Mutating a minibinder against a HEPN domain-containing protein

The starting design was a helical minibinder of 94 residues: MRRQERLKRRLQRQLRRLGSGIFRRFRSAPDAALDDLMAELSEIAREIFLIYQEIEREEKETGEVDYERLLRRLRRLSRRAQRVKRRAERRLAQ

Its target was a HEPN domain-containing protein from Nitrospirota, or possibly one domain of it: MTDGISQKDVHHALEILGLTLPVTSEDLERAKRVQLYTWNPARYANLTNHPTQYMQAYKKAEEMTRTIEAAYALLRAVLVPDTEG

Computed backbone of the complex, before any changes:
């Protein structure tokens, strides 16, 4: 564990993506796709005629998307280091 | 006043049409073959959010909303969404 990334951070990111160690690169990519699909704001289209509900669902979806992207980036850096490609 | 209400209802109806026919197709399961199309639909969802946000702001600040301008934006979004839908249907039919 590096000073910039704690074991708690790794554990939290794994929980966000629904993963448990050991994690392959393929597992990580699949989990990201599933979570981003789950929270894709287009999936809440049935709410577009309910402005308050749509705006709240959109804001939550955007928050979750940022959370998923951050968890993915952290795990990719720690578990599957991709140095100088 | 009544004109504003009629235009608001028209906007809501167009938003419902946009949502019901297009986004429903993507509710079942993730499909990697559709990743780029899902990204385009996400952008369209963002534009809808921005339309609602602008309505809220204009109502608070001036009491008047330029629904005609917003309906033109929505019409362009609907055409874009229909193109995405047709591409998705072609890919799933293969």
């Amino acid at each position: 564990m590096t000073d910039g990334i704690s074991q708690k951070d790794v554990h939290h990111a794994l929980e966000i993506l629904g993963l448990t160690l050991p994690v392959t690169s393929e597992d990580l990519e699949r989990a990201k796709r599933v979570q981003l699909y789950t929270w894709n704001p287009a999936r809440y289209a049935n709410l577009t005629n309910h402005p308050t509900q749509y705006m709240q669902a959109y804001k939550k979806a955007e928050e979750m998307t940022r959370t998923i992207e951050a968890a993915y980036a952290l795990l990719r850096a720690v578990l599957v280091p991709d140095t100088e490609g | 006043m009544r004109r504003q209400e009629r235009l608001k209802r028209r906007l809501q109806r167009q938003l419902r049409r946009l949502g019901s026919g297009i986004f429903r197709r993507f509710r079942s399961a993730p499909d990697a073959a559709l990743d780029d199309l899902m990204a385009e639909l996400s952008e369209i969802a963002r534009e809808i959010f921005l339309i609602y946000q602008e309505i809220e702001r204009e109502e608070k600040e001036t009491g008047e909303v330029d629904y005609e301008r917003l309906l033109r934006r929505l019409r362009r979004l609907s055409r874009r969404a229909q193109r995405v839908k047709r591409r998705a249907e072609r890919r799933l039919a293969q």

All structures and outcomes here were computed predictions, untested by experiment.

The binder's second helix lay across target P41, T48, P51, Y54, M55, Y58 and K59. The loop before that helix reached target R33, V34, Y37, A42 and A45, while the first helix met target T48 and N49. Each mutant was made from the best design so far, initially the starting design, and compared with it.

Mutant 1. The mutation was A to R at position 32, where the binder's loop had rested against target R33. With this change, predicted affinity stayed about level, and the starting design was kept. The arginine put a positive charge near target R33, apparently at little cost, perhaps because both side chains were flexible.

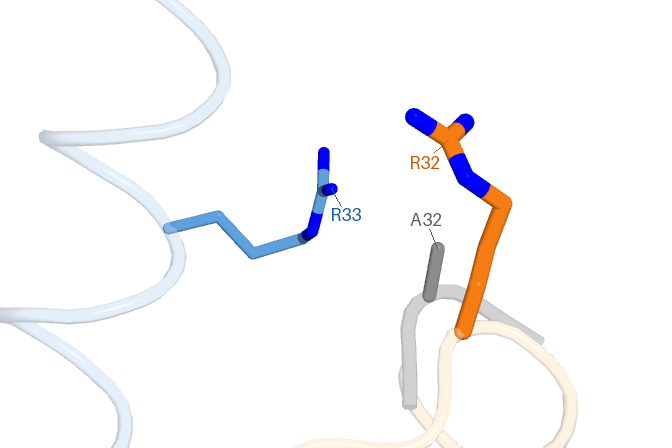
A to R at position 32 beside target R33, with the old side chain gray, the new one orange and the target blue. Here and below, any dashes link polar atoms that lie close in one sampled model; the discussion ignores those that don't recur across predictions.

Mutant 2. This combined P to D at position 30, A to G at 32 and I to Y at 48. The proline had touched target R33, V34 and Y37, the alanine target R33, and the isoleucine target T48 and Y54. The predicted verdict for binding was severe impairment. No reliable bound arrangement emerged. A loosened loop or a crowding tyrosine could have been responsible.

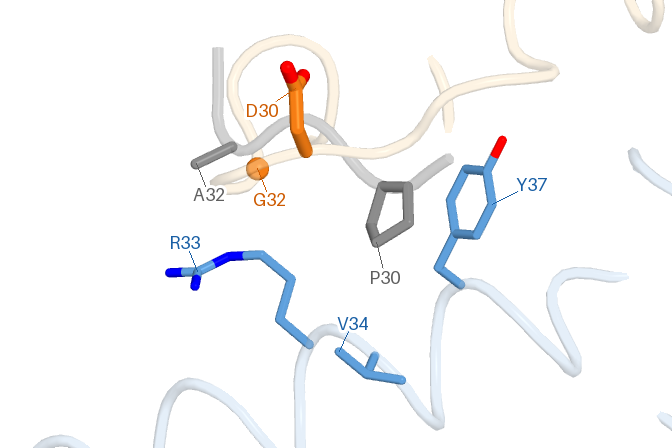
P to D at position 30 and A to G at 32, laid onto the earlier design's pose near target R33, V34 and Y37.

Mutant 3. The mutations were Q to K at position 12, R to A at 27 and D to R at 35. The glutamine had grazed target N49 and P51, the arginine had grazed target Y37, and the aspartate had formed a salt bridge with target R33. Together they were predicted to impair binding. Binder A27 made a backbone hydrogen bond with target R43, but binder K12 and R35 found no lasting partner, and binder S42 left target P41. Reversing a charge beside target R33 may have contributed.

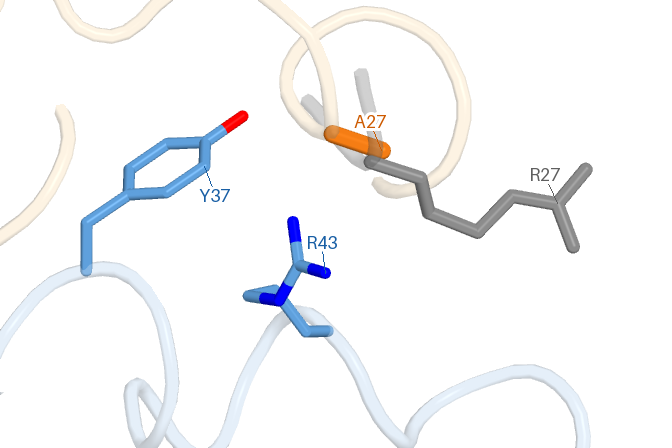
R to A at position 27, with target Y37 and R43.

Mutant 4. This carried R to V at position 27, A to V at 29 and A to K at 45. Binder R27 had brushed target Y37, and binder A29 had lacked a steady contact. Binder A45 had sat against target P41, with a backbone hydrogen bond to target Y54. Modelled binding weakened greatly, and the complex could not be placed with confidence. The lysine may have been too long for so close an approach.

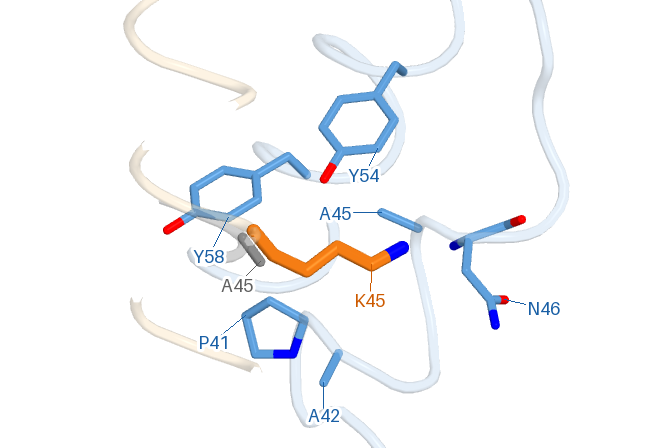
A to K at binder position 45, with target P41, A42, Y54 and Y58.

Mutant 5. Next came A to V at position 32, L to P at 41 and F to V at 49. The alanine had met target R33, the leucine had skimmed target A42, and the phenylalanine had covered target M55, Y58 and K59. As a predicted binder, the mutant fell far below the best design so far. Its placement was uncertain. Proline could have disrupted the second helix, and valine offered much less surface than an aromatic ring.

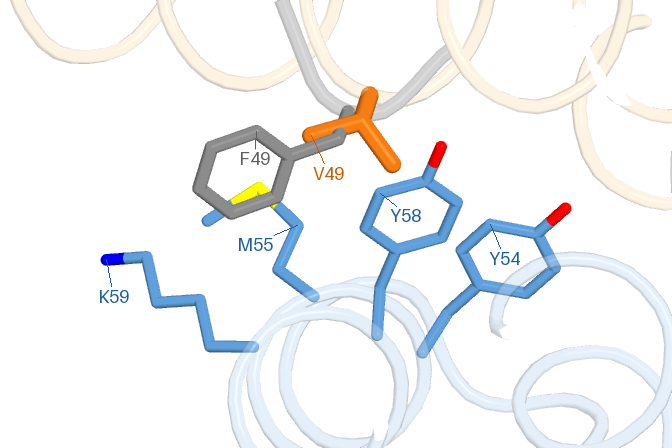
F to V at position 49, with target Y54, M55, Y58 and K59.

Mutant 6. The mutations were P to V at position 30, A to W at 32 and A to Y at 45. Between them, the two loop residues had touched target R33, V34 and Y37, while binder A45 had met target P41 and Y54. With these changes, predicted affinity dropped steeply. No dependable complex emerged, possibly because large rings had replaced methyl groups lying directly against the target.

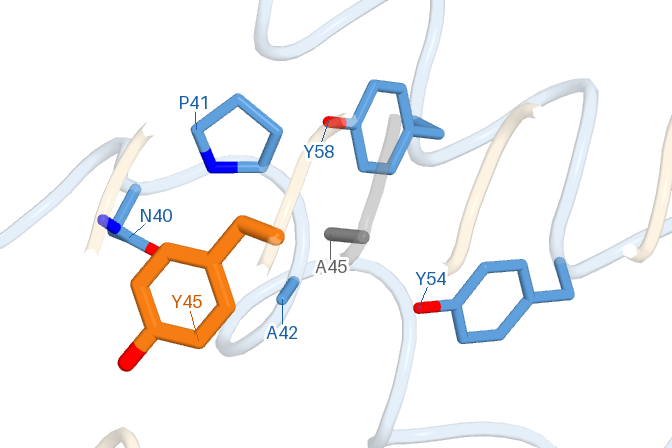
A to Y at binder position 45, with target N40, P41, A42, Y54 and Y58.

Mutant 7. The sole mutation was A to H at position 45, the binder residue facing target P41 and Y54. The computed verdict was a large impairment of binding. Histidine touched target P41, A42 and A45 and added a hydrogen bond to target Y54. Binder S42 traded its contact with target P41 for a hydrogen bond to target N40, while binder M38 lost its backbone bond to that asparagine. The extra bulk seemed to have won local contacts by unsettling the neighbouring ones.

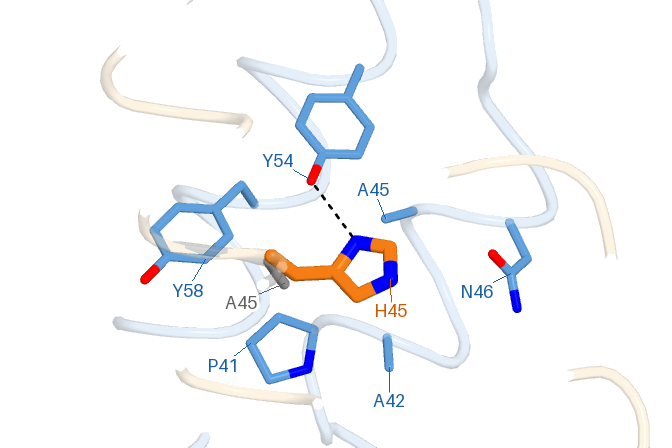
A to H at binder position 45, with target P41, A42, A45 and Y54.

Mutant 8. This joined Q to F at position 12, A to Q at 45 and F to I at 49. The glutamine had grazed target N49 and P51, the alanine had met target P41 and Y54, and the phenylalanine had spanned target M55, Y58 and K59. The predicted hold on the target weakened sharply, leaving no trustworthy pose. Crowding at binder position 45 was again plausible, perhaps compounded by the lost ring.

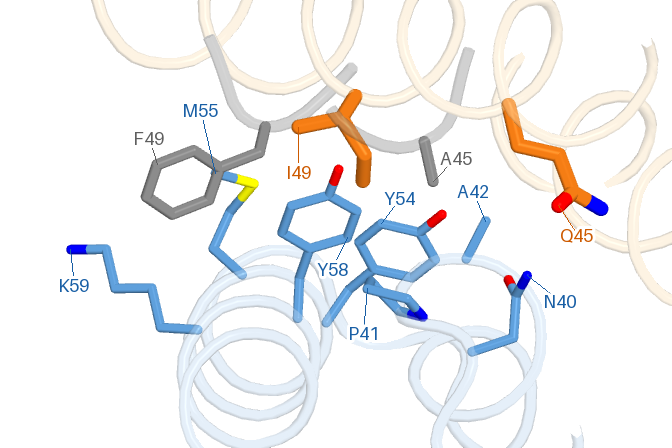
A to Q at binder position 45 and F to I at 49, with target P41, Y54, M55, Y58 and K59.

Mutant 9. The mutations were G to L at position 19, A to W at 45 and I to W at 48. The glycine had lightly touched target A45 and T48, the alanine had met target P41 and Y54, and the isoleucine target T48 and Y54. In predicted binding, the mutant ranked far beneath the best design so far. It found no convincing placement, possibly because the enlarged residues held the helices off the target.

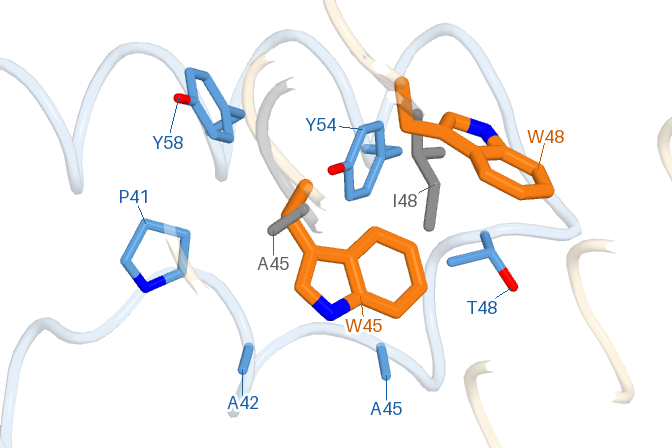
A to W at binder position 45 and I to W at 48, with target P41, T48, Y54 and Y58.

Mutant 10. R to F at position 46 replaced a residue that had leaned on target Y58. With this change, expected affinity decreased. Phenylalanine still lay against the same tyrosine, so the contacts did not explain the loss.

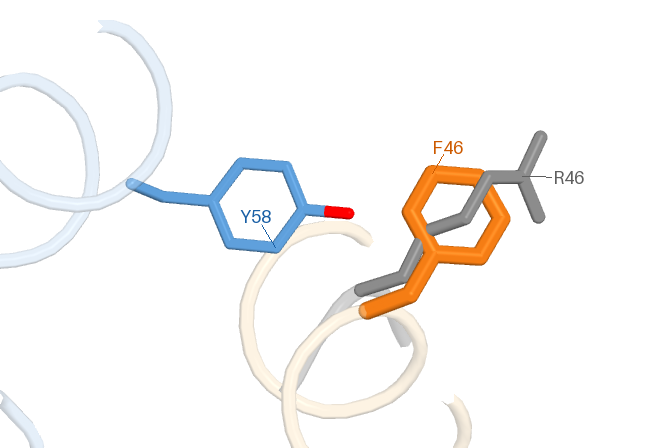
R to F at position 46, with target Y58.

Mutant 11. L to Q at position 41 altered a second-helix residue that had only skimmed target A42. The predicted verdict for binding was improvement, and this became the best design so far. Glutamine lightly touched target N40 and A42, while binder S28 lost its backbone hydrogen bond to target Y37. A polar, helix-compatible residue may have suited this spot, though the contacts offered no clear explanation.

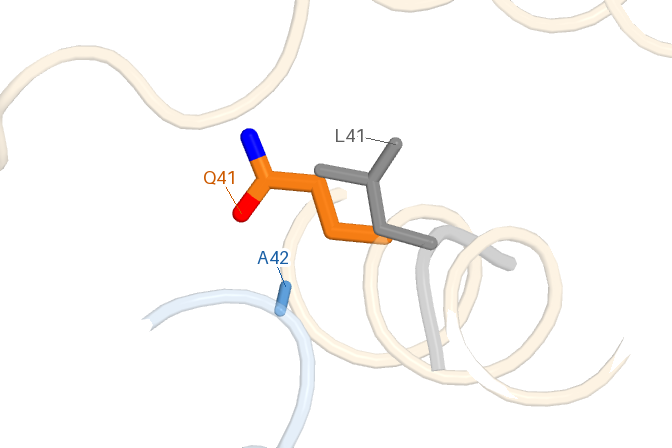
L to Q at position 41, with target A42.

Mutant 12. To the design carrying Q41 were added F to Y at position 26, P to Y at 30 and F to L at 49. Binder F26 had made a backbone hydrogen bond with target Y37, the proline had touched target R33 and Y37, and binder F49 had covered target M55, Y58 and K59. These mutations were predicted to impair binding severely, and the bound arrangement became uncertain. Losing the loop's proline or the ring at position 49 were both plausible causes, but neither was isolated.

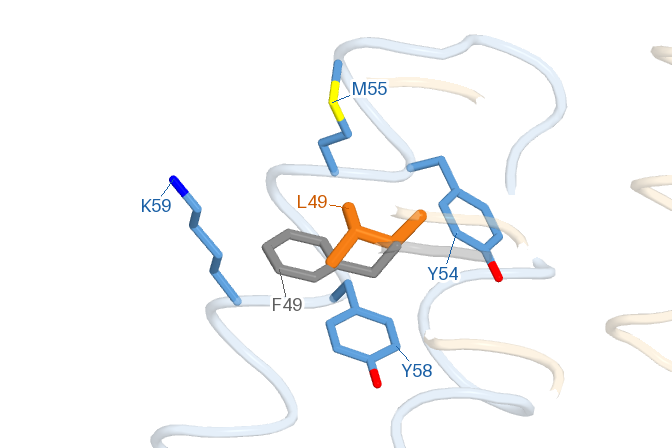
F to L at position 49, with target Y54, M55, Y58 and K59.

Mutant 13. This combined D to P at position 31, S to A at 42 and Y to F at 52. The aspartate had grazed target R33, and the serine had met target P41. The tyrosine had touched target P51, Y54 and M55 and hydrogen-bonded to the backbone of target T48. Modelled binding strengthened, and all three mutations were carried forward with Q41. The proline and alanine kept their predecessors' contacts, and phenylalanine lay against target T48, P51, Y54 and M55. Binder I22 gained contact with target A42, and binder A29 with target V34. At target R33, binder P30 exchanged packing for a backbone hydrogen bond, and binder D35 lost its salt bridge. A stiffer loop and a less polar helix face may have helped, but no single mutation could be credited.

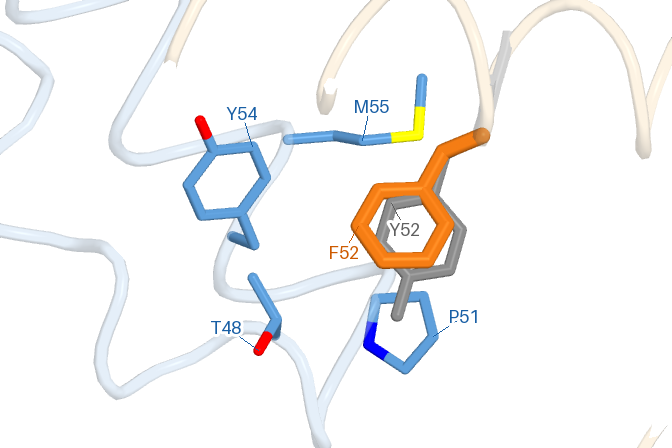
Y to F at position 52, with target T48, P51, Y54 and M55.

Mutant 14. The mutations were R to S at position 16, D to N at 35 and M to I at 38. The arginine had brushed target T48 and N49, and the aspartate target R33. The methionine had lain on target Y37, with a backbone hydrogen bond to target N40. With these changes, predicted affinity fell. Serine made a backbone bond to target N49, asparagine had no steady partner, and isoleucine kept target Y37 but lost the bond to N40. That loss may have mattered, as may a shift in the loop that took binder I22 off target A42 and A45.

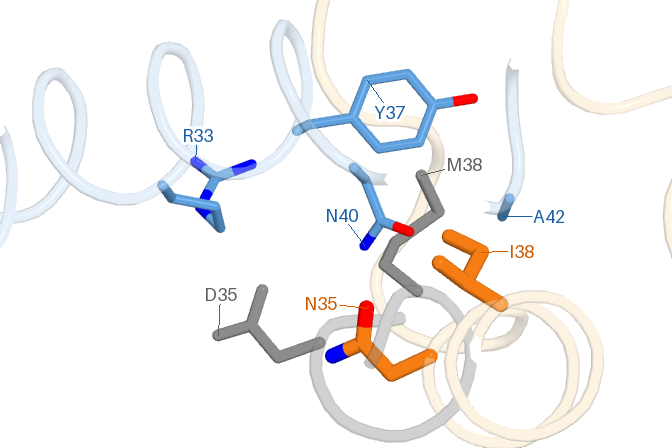
M to I at position 38 and D to N at 35, with target R33, Y37, N40 and A42.

Mutant 15. L to M at position 15 changed a residue that had made a backbone hydrogen bond with target T48. The computed verdict for binding was impairment. That bond survived, binder A29 reached target Y37, and the salt bridge from binder D35 returned. However, binder I22 left target A42, and binder F23 left target Y37 and N40, suggesting an indirect cost to loop packing.

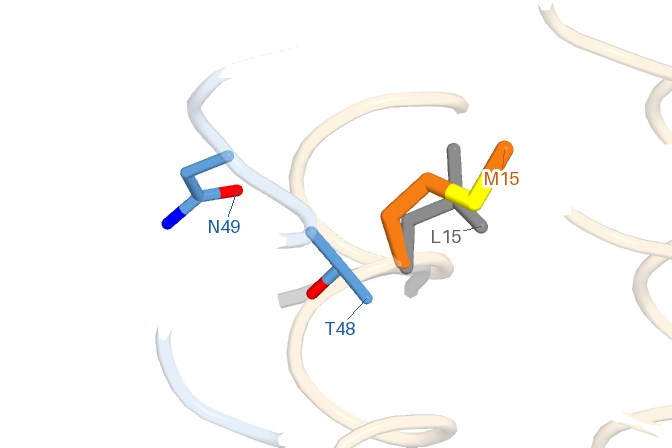
L to M at position 15, with target T48 and N49.

Mutant 16. E to F at position 56 replaced a residue just within reach of target M55. It made little difference to predicted binding and was not kept. The ring found no lasting contact, probably because it lay at the margin of the interface.

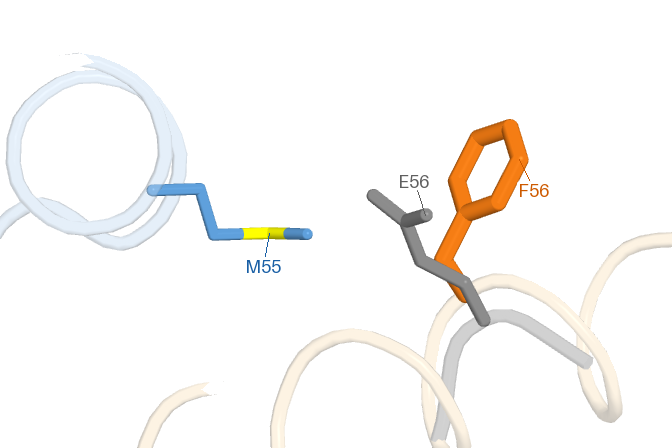
E to F at position 56, with target M55.

Mutant 17. G to I at position 19 added a side chain where the first helix had skimmed target A45, N46 and T48. The modelled grip on the target weakened greatly. Isoleucine touched target N46, N49 and Y54, and binder D35 regained its salt bridge. Meanwhile binder L15 lost its bond to target T48, binder I22 left target A45, and binder F23 left target Y37. The added bulk seemed to act as a wedge.

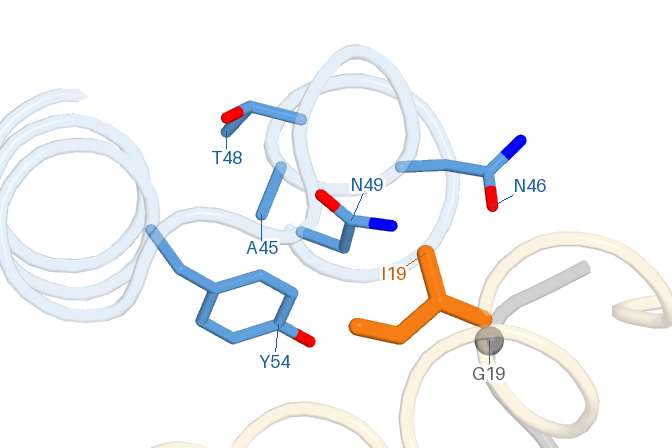
G to I at position 19, with target A45, N46, T48, N49 and Y54.

Mutant 18. This carried L to M at position 15, F to W at 26 and E to D at 89. The leucine had made a backbone bond with target T48, and the phenylalanine had both packed against and bonded to target Y37. The glutamate, in the third helix, had lacked steady target contact. As a predicted binder, the mutant ranked alongside the best design so far, and it was not kept. The new residues preserved those contacts, while binder D35 regained its salt bridge and binder I22 left target A42. Unlike with methionine alone, binder F23 kept its contacts, so the accompanying mutations may have compensated.

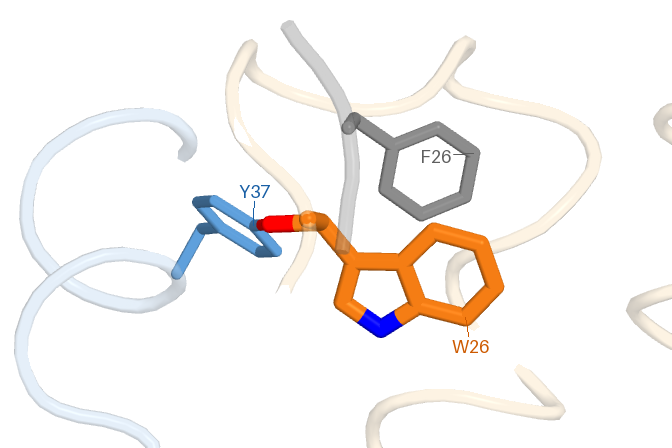
F to W at position 26, with target Y37.

The best design overall was mutant 13, carrying D to P at position 31, L to Q at 41, S to A at 42 and Y to F at 52. It ranked far above the start in predicted binding, with a confidently modelled interface.

Its sequence was: MRRQERLKRRLQRQLRRLGSGIFRRFRSAPPAALDDLMAEQAEIAREIFLIFQEIEREEKETGEVDYERLLRRLRRLSRRAQRVKRRAERRLAQ

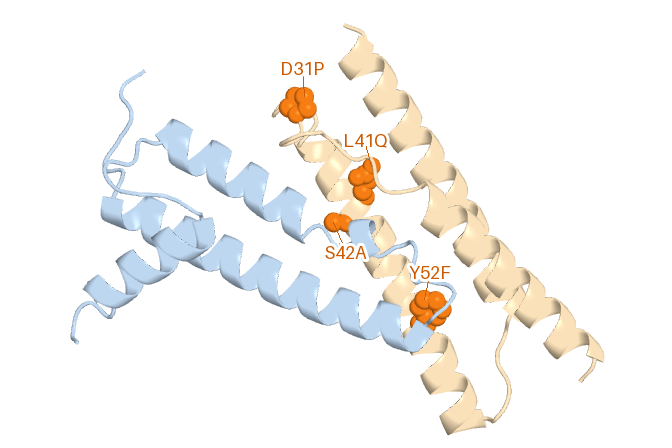
The whole final complex, with the target pale blue, the binder pale orange and side chains that differ from the start as orange spheres.

Against this target, the predictions favored a helix with small residues at binder positions 42 and 45 against target P41. Beside them, nonpolar binder I48, F49 and F52 covered the patch around target Y54, M55 and Y58. On the binder, arginine was preferred to phenylalanine at 46, glutamine to leucine at 41, and glycine to isoleucine at 19, near the backbone bond from L15 to target T48. Binder I22, F23, F26, P30 and M38 supplied nonpolar packing and backbone hydrogen bonds along the stretch from target R33 to A45.

The predictions most clearly disfavored bulk at binder positions 19 and 45. Every mutant replacing binder P30, I48 or F49 also fared badly, as did the one with proline in the second helix, though always alongside other mutations. The salt bridge to target R33 appeared dispensable, and new contacts were no assurance of better predicted binding when they disturbed the surrounding fit.